How can a small protein cover a surface where greasy side chains sit right beside charged ones? This site on a DUF86 domain-containing protein from Saccharopolyspora is mostly helical, and it combines an isoleucine set among acidic residues, a stretch of alanines and other nonpolar groups around a glutamine, and aromatic rings near an arginine. In general, burying nonpolar groups is favorable, while covering polar ones is costly unless they find partners.

The target sequence is: MLIVAEEGTALDSIDVSAPLRAMVRYGEMALEITPADRADLDSEIDEAALAQCLIIMGDAGKALPASFREENEHIPWTDMIELRDRLRHRYWETTAGLLWREAQAIPRLLPQIRAILGSVESR

The starting design, a minibinder of 70 residues, is: MTKRERLLRELEELGYTEEDVKEFAAENPDFDFEAVPDLSWKELKIYAAMYKFYRLVQNEEDEEEDDEDQ

Modelled complex:
Amino acid sequence: MLIVAEEGTALDSIDVSAPLRAMVRYGEMALEITPADRADLDSEIDEAALAQCLIIMGDAGKALPASFREENEHIPWTDMIELRDRLRHRYWETTAGLLWREAQAIPRLLPQIRAILGSVESR
Amino acid sequence: MTKRERLLRELEELGYTEEDVKEFAAENPDFDFEAVPDLSWKELKIYAAMYKFYRLVQNEEDEEEDDEDQ
Repeated sequence: MLIVAEEGTALDSIDVSAPLRAMVRYGEMALEITPADRADLDSEIDEAALAQCLIIMGDAGKALPASFREENEHIPWTDMIELRDRLRHRYWETTAGLLWREAQAIPRLLPQIRAILGSVESR
Repeated sequence: MTKRERLLRELEELGYTEEDVKEFAAENPDFDFEAVPDLSWKELKIYAAMYKFYRLVQNEEDEEEDDEDQ
């Protein structure tokens, strides 16, 4: 039973686990889509899928309370959200190279996001 | 060729028509990739491509931004 009181209770009501799970799921999907060599990202369908994964990760970051992001500043939330804005609103300006480059951050980010999710879910 | 035209061509090579793509978007204007359990990599690719095609068409009709996100 939750008692509504302060921002801590509001964080519980917002359910930060769901956005974090989305980041993990779609980060993992992005890794599966992204080839080791930039030149092998040569399909518009694969580009669209990778872009969509990155958008969902940024959407999830945007859904987190600002206080939660401030407590976890080792994650580059602003970069993720700005990428999401670019891909969502100006997809026609993206290139395979840009998407491939942005995806290179995911192998380092995923373990950190999994650790945050594990901490939240152990409460 | 534009990104929209290339994307449609690739979808057509997999057996989808332009009408199939438009019907997907009309039935799923805010497709929730999170609400589809067991979404496979293949399904993600196709749905993302259809949604991006729809978004490219919408942009060409001079919409400045998605609704109130700004």

All structures and binding effects here are computed predictions, and experiments might show something different. Each mutant is made from, and compared with, the best design so far, called the template.

## Tyrosine at 44

What does L44Y do in the binder's third helix? Predicted affinity stays about level. Leucine rests against target Y26 and M29. Tyrosine keeps both, reaches target A49, Q52 and C53, and hydrogen bonds to the backbone of that alanine and cysteine. However, binder K52 loses target Y91, and binder L56 and N59 lose target W92, though N59 picks up Y91. Gains and losses may cancel, and the change is not kept.

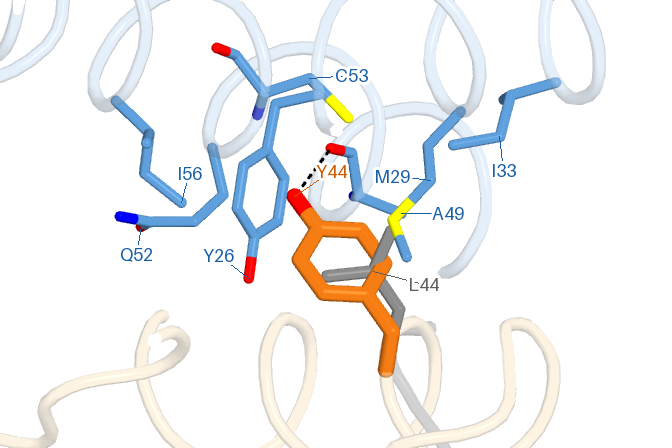
L44Y is shown near target Y26, M29, A49, Q52 and C53, with the old side chain gray, the new one orange and the target's residues blue. In every panel, a dashed line is a polar contact in that particular model; a bond that most other predictions lack is treated as absent in the text.

## Methionine at 6

How does R6M, in the first helix, compare? It is inferior by the score. Arginine both lies against target E44 and forms a salt bridge with it. Methionine preserves the touch but has no charge, which suggests that the ion pair is the useful part.

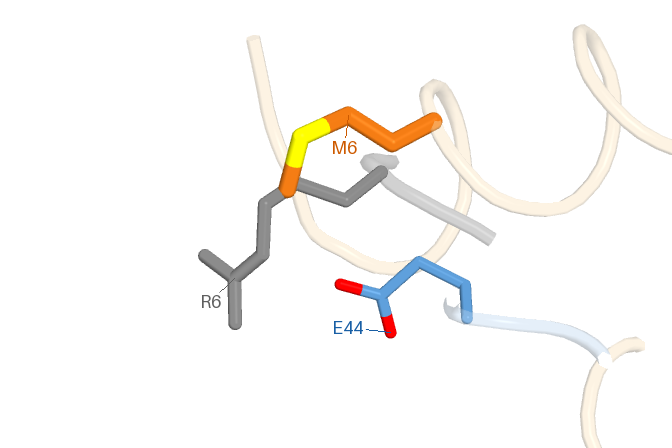
R6M is shown beside target E44.

## Tyrosine at 7

What happens next door with L7Y? Predicted affinity decreases sharply. Leucine sits against target E44 and I45, whereas the mutant cannot be placed on the target with confidence. A long, rigid ring may be a poor match for the space that leucine occupies.

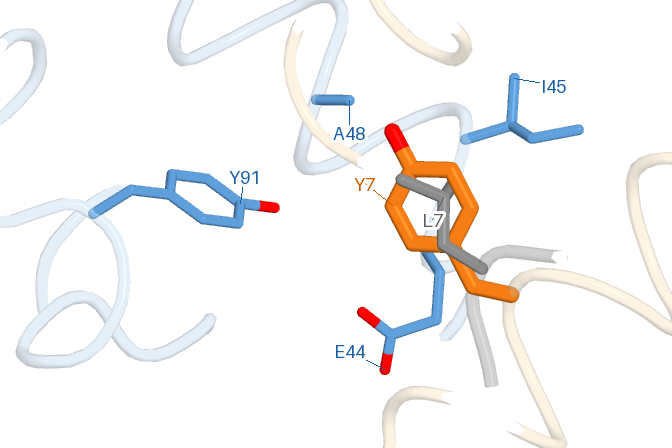
L7Y is shown with target E44, I45, A48 and Y91.

## Phenylalanine at 44

How does L44F fare, with a ring but no hydroxyl? Predicted affinity increases, and this mutant becomes the template. Phenylalanine retains leucine's contacts with target Y26 and M29 and adds target A49, Q52, C53 and I56, although binder K45 loses touch with target I45. The ring probably covers this largely nonpolar patch more fully. Since tyrosine brings no net gain, its hydroxyl may impose a cost in burial or positioning.

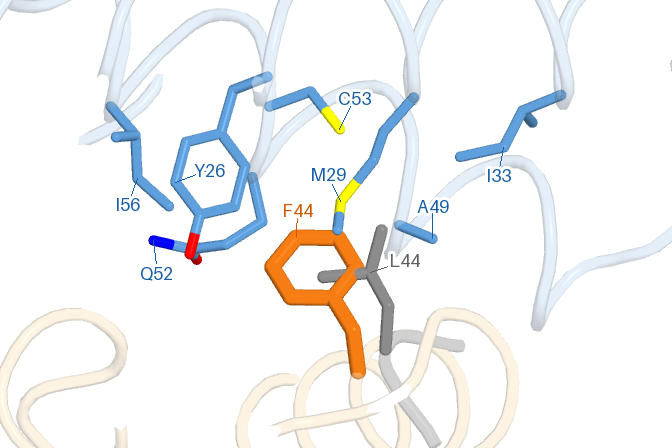
L44F is shown among target Y26, M29, A49, Q52, C53 and I56.

## Valine at 56

What follows from L56V, farther along the third helix? By the score, it is inferior to the template. Leucine touches target W92, and valine touches both that residue and target Y91, so a longer list of neighbors is no guarantee. Binder R55 also comes close to target R88. Repulsion between those positive charges, or valine's weaker preference for helices, could account for the decline.

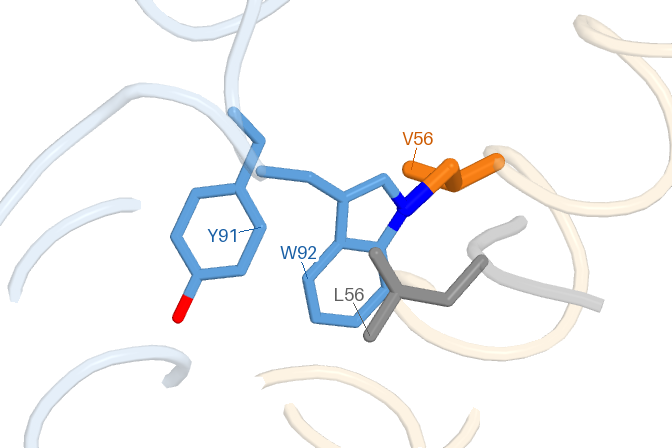
L56V is shown beside target Y91 and W92.

## Arginine at 49

What is the effect of A49R in the binder's third helix? The mutant is far inferior by the score. Alanine's methyl group meets target I45, and with arginine no reliable binding arrangement emerges. A long, charged side chain probably suits neither the space nor the nonpolar neighbor.

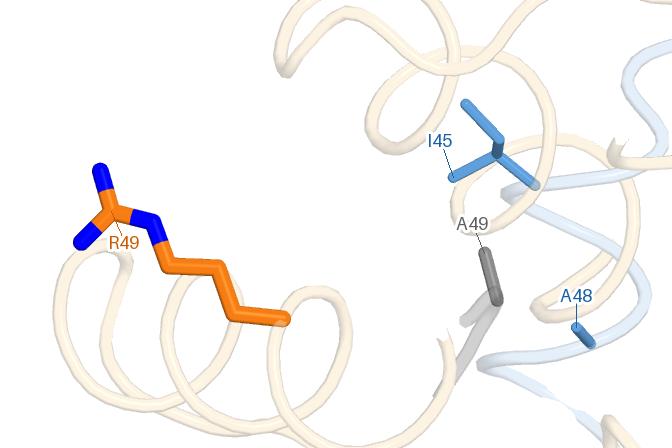
A49R is laid onto the template's pose near target I45 and A48.

## Tyrosine at 59

Does N59Y make a difference? Predicted affinity is essentially unchanged, so asparagine stays. From the third helix, asparagine contacts target W92, while tyrosine contacts target Y91 as well. Aromatic rings often pack well together, but this added contact brings no evident benefit.

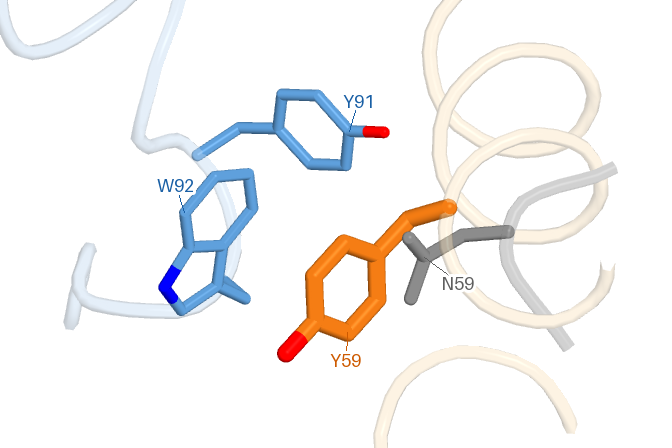
N59Y is shown with target Y91 and W92.

## Isoleucine at 7

What about L7I, which exchanges one isomer for another? There is a large decrease in predicted affinity. Leucine's contacts with target E44 and I45 give way to an uncertain placement of the binder. The two side chains are alike in size and greasiness, so shape is the likely issue: isoleucine branches closer to the backbone.

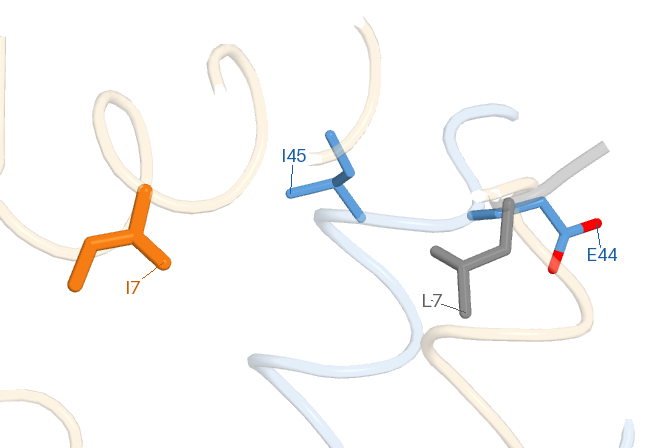
L7I is overlaid on the template's pose beside target E44 and I45.

## Proline at 11

Where does L11P leave the design? It is greatly inferior by the score. Leucine in the first helix touches target I45, but the mutant has no dependable docked position. Proline lacks the backbone NH that helices use for hydrogen bonding, so it may distort the segment that also carries binder L7 and E10.

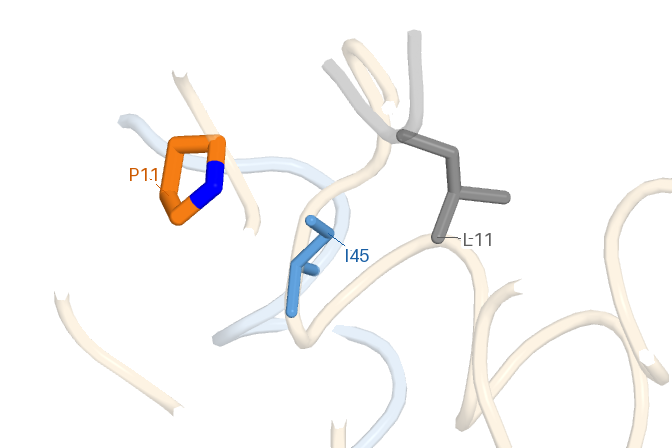
L11P is laid onto the template's pose near target I45.

## Leucine at 10

How does the first helix respond to E10L? Predicted affinity decreases steeply. Glutamate lies along target S43, E44 and I45, hydrogen bonding to the serine and to the backbone of the other two. Leucine's side chain cannot make those bonds, which probably explains why the modelled complex becomes uncertain. An acidic residue can suit an acidic region when its partners are hydroxyl and backbone groups.

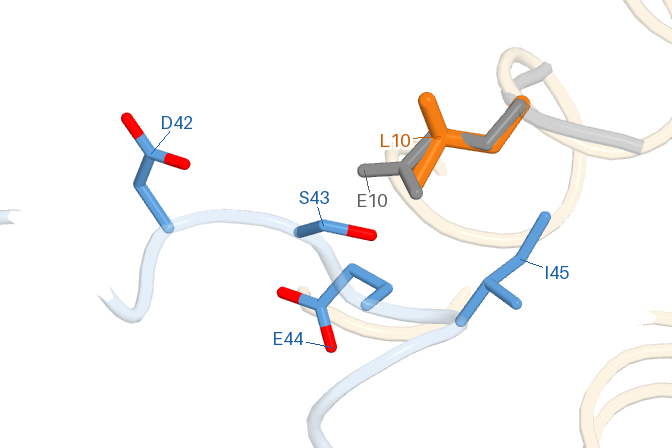
E10L is overlaid on the template's pose with target D42, S43, E44 and I45.

## Lysine at 48

What comes of A48K in the binder's third helix? Predicted affinity decreases. The binder's alanine touches target A49 and Q52. Lysine touches target A48 and Q52 and hydrogen bonds to the glutamine, while binder K45 regains target I45. These contacts do not explain the decline, though pulling a charge partly out of water may cost more than the new bond repays.

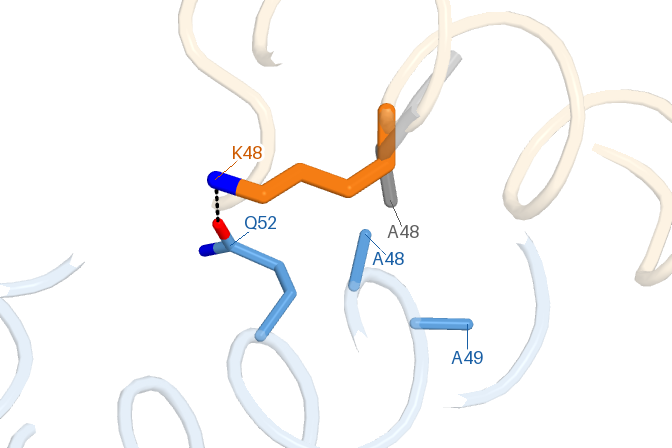
The binder's A48K is shown with target A48, A49 and Q52.

## Valine at 55

And R55V, on the same helix? This mutant is superior by the score, and the template now carries L44F+R55V. Arginine lies against target Y91, whereas valine meets target W92. A compact nonpolar group plausibly suits the tryptophan ring. Removing a positive charge may also help, since binder R55 approaches target R88 in the starting design, though that approach is not seen in the template just replaced.

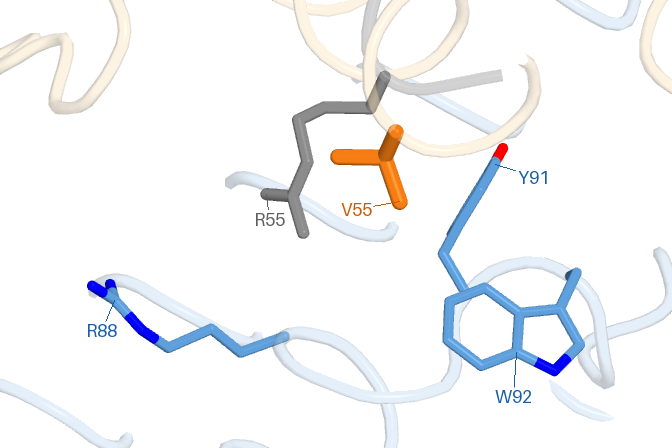
R55V is shown near target R88, Y91 and W92.

## Threonine at 7

How does the smaller side chain of L7T perform? It is inferior by the score. Where leucine contacts target E44 and I45, threonine only grazes the glutamate, and binder L11 also loses target I45. Poorer coverage of that isoleucine is a likely cause.

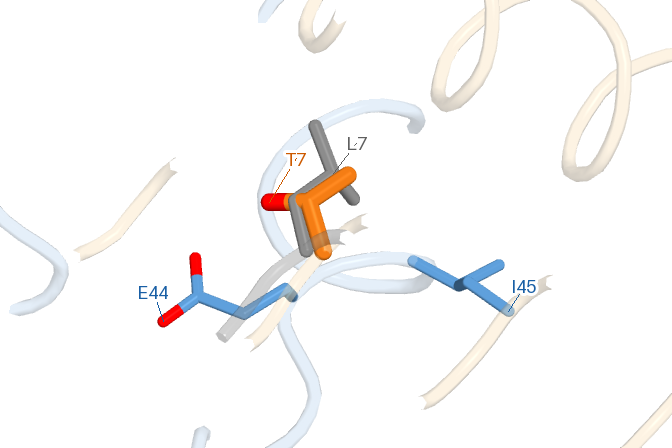
L7T is shown beside target E44 and I45.

## Aspartate at 49

What does a negative charge do, introduced into the binder by A49D? Predicted affinity decreases greatly. Alanine contacts target I45, but the aspartate mutant yields no trustworthy pose. Repulsion from the target's acidic residues could contribute. Because arginine also fares badly, the simpler inference is that this position needs something small and uncharged.

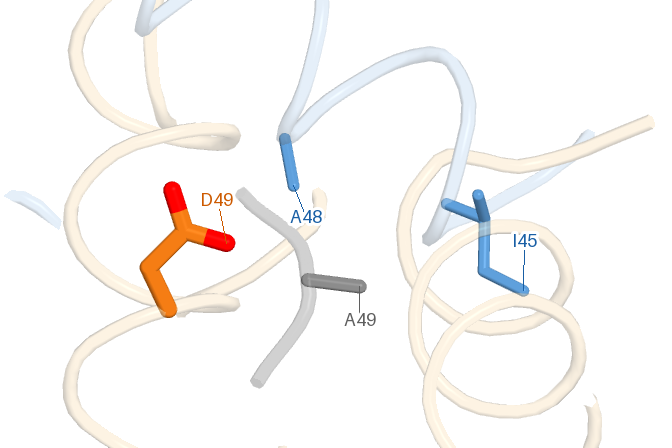
A49D is laid onto the template's pose near target I45 and A48.

## Histidine at 7

How does L7H compare with the template? By the score, it is far inferior. Histidine keeps leucine's contact with target E44 but loses the one with target I45. Together with tyrosine, isoleucine and threonine, it suggests that the position depends on both leucine's shape and its nonpolar character.

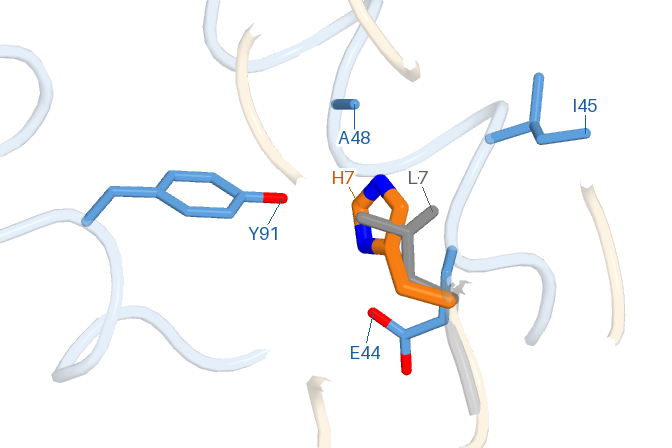
L7H is shown with target E44, I45, A48 and Y91.

## Alanine at 33

What happens when F33A removes a ring from a binder loop? The score is about even, and the template stands. Phenylalanine contacts target Q52 and I56, while alanine contacts target Y26 and I56. Elsewhere, binder F31 meets target Q52, binder D30 forms a salt bridge with target R88, and binder K3 hydrogen bonds to the backbone of target T94. These adjustments may make up for the missing ring.

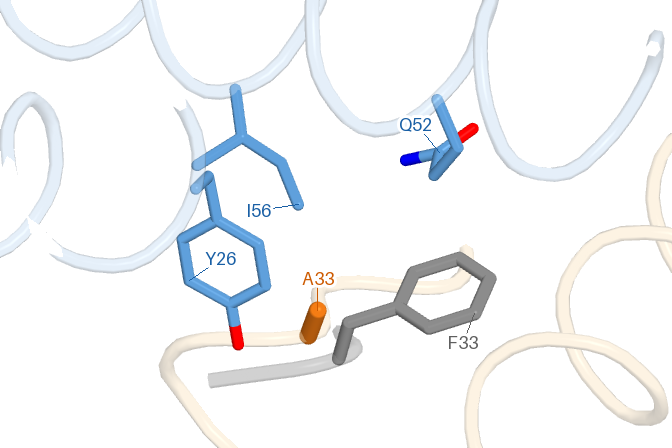
F33A is shown near target Y26, Q52 and I56.

## Asparagine at 45

What does K45N bring to the third helix? Predicted affinity decreases by a wide margin. Both side chains touch target A49, but only lysine forms a salt bridge with target D46. Binder V55 also loses target W92, so the ion pair may help seat the whole helix.

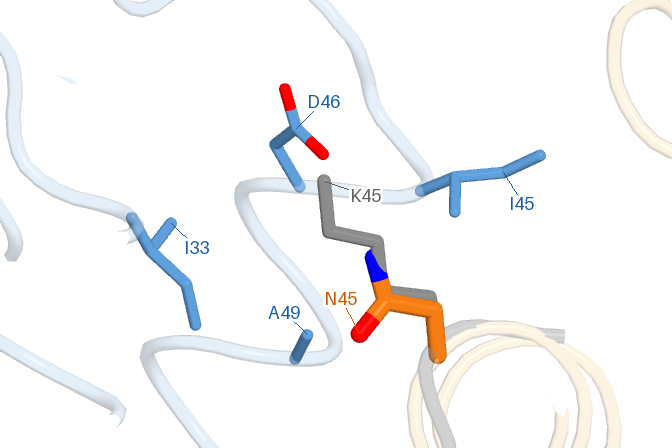
K45N is shown with target I33, I45, D46 and A49.

## Valine at 25

How does A25V, in the second helix, turn out? Predicted affinity increases, and the change joins L44F+R55V in the template. Neither alanine nor valine makes a consistent contact with the target, and binder L11 loses its contact with target I45. The contacts do not explain the gain, and an effect on the binder's own packing is only a possibility.

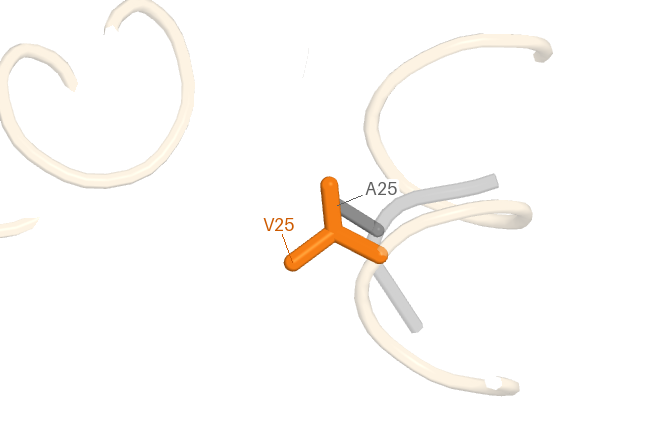
A25V is shown with no target residue close enough to draw.

## Serine at 34

Does the loop change E34S shift the balance? Predicted affinity holds roughly steady, and glutamate is retained. It rests on target Y26 and I56, which the shorter serine only brushes, while the backbone of binder P37 gains a hydrogen bond to target R25. Either the lost packing matters little or the new bond offsets it.

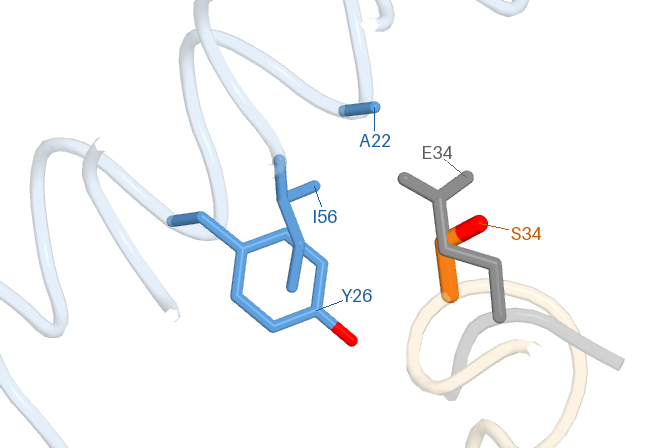
E34S is shown near target A22, Y26 and I56.

## What does this target want from a binder?

The best design overall carries A25V+L44F+R55V. It is far superior to the start by the score, and its interface is predicted with confidence.

Its sequence is: MTKRERLLRELEELGYTEEDVKEFVAENPDFDFEAVPDLSWKEFKIYAAMYKFYVLVQNEEDEEEDDEDQ

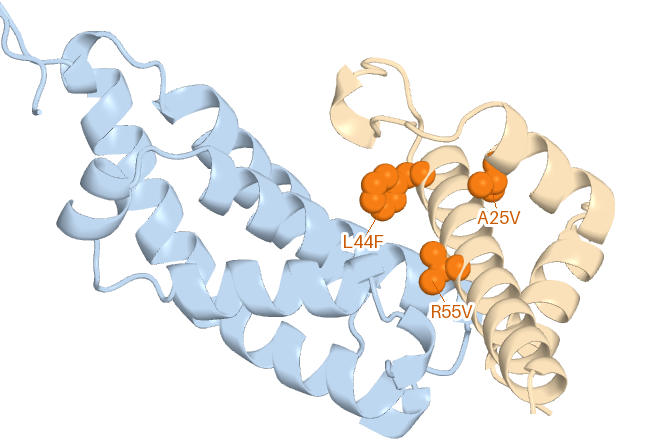
The whole final complex is shown with the target pale blue, the binder pale orange and the side chains of A25V+L44F+R55V as orange spheres.

The predictions favor a binder that gives the target's acidic stretch polar partners while fitting closely around its isoleucine. Binder R6 pairs with target E44, and binder K45 with target D46. Neutral replacements decrease predicted affinity at both, especially at 45. Binder K3 pairs with target E44 and E47, though it is never varied, and binder E10 supplies hydrogen bond acceptors for target S43 and the adjoining backbone. Against target I45, the favored binder residues are leucine at 7 and a small, uncharged alanine at 49.

Elsewhere along the third helix, the predictions mostly favor nonpolar side chains: phenylalanine at 44 for the patch around target Y26, C53 and I56, alanine at 48 beside target Q52, and valine at 55 with leucine at 56 for target Y91 and W92. Valine is also favored at binder position 25, for reasons the interface does not reveal. Binder positions 33, 34 and 59 each tolerate the one substitution tried.

The changes to avoid, by these predictions, are charges at binder positions 48 and 49, proline at 11, loss of the polar anchors at 6, 10 and 45, and even seemingly mild replacements of the leucines at 7 and 56.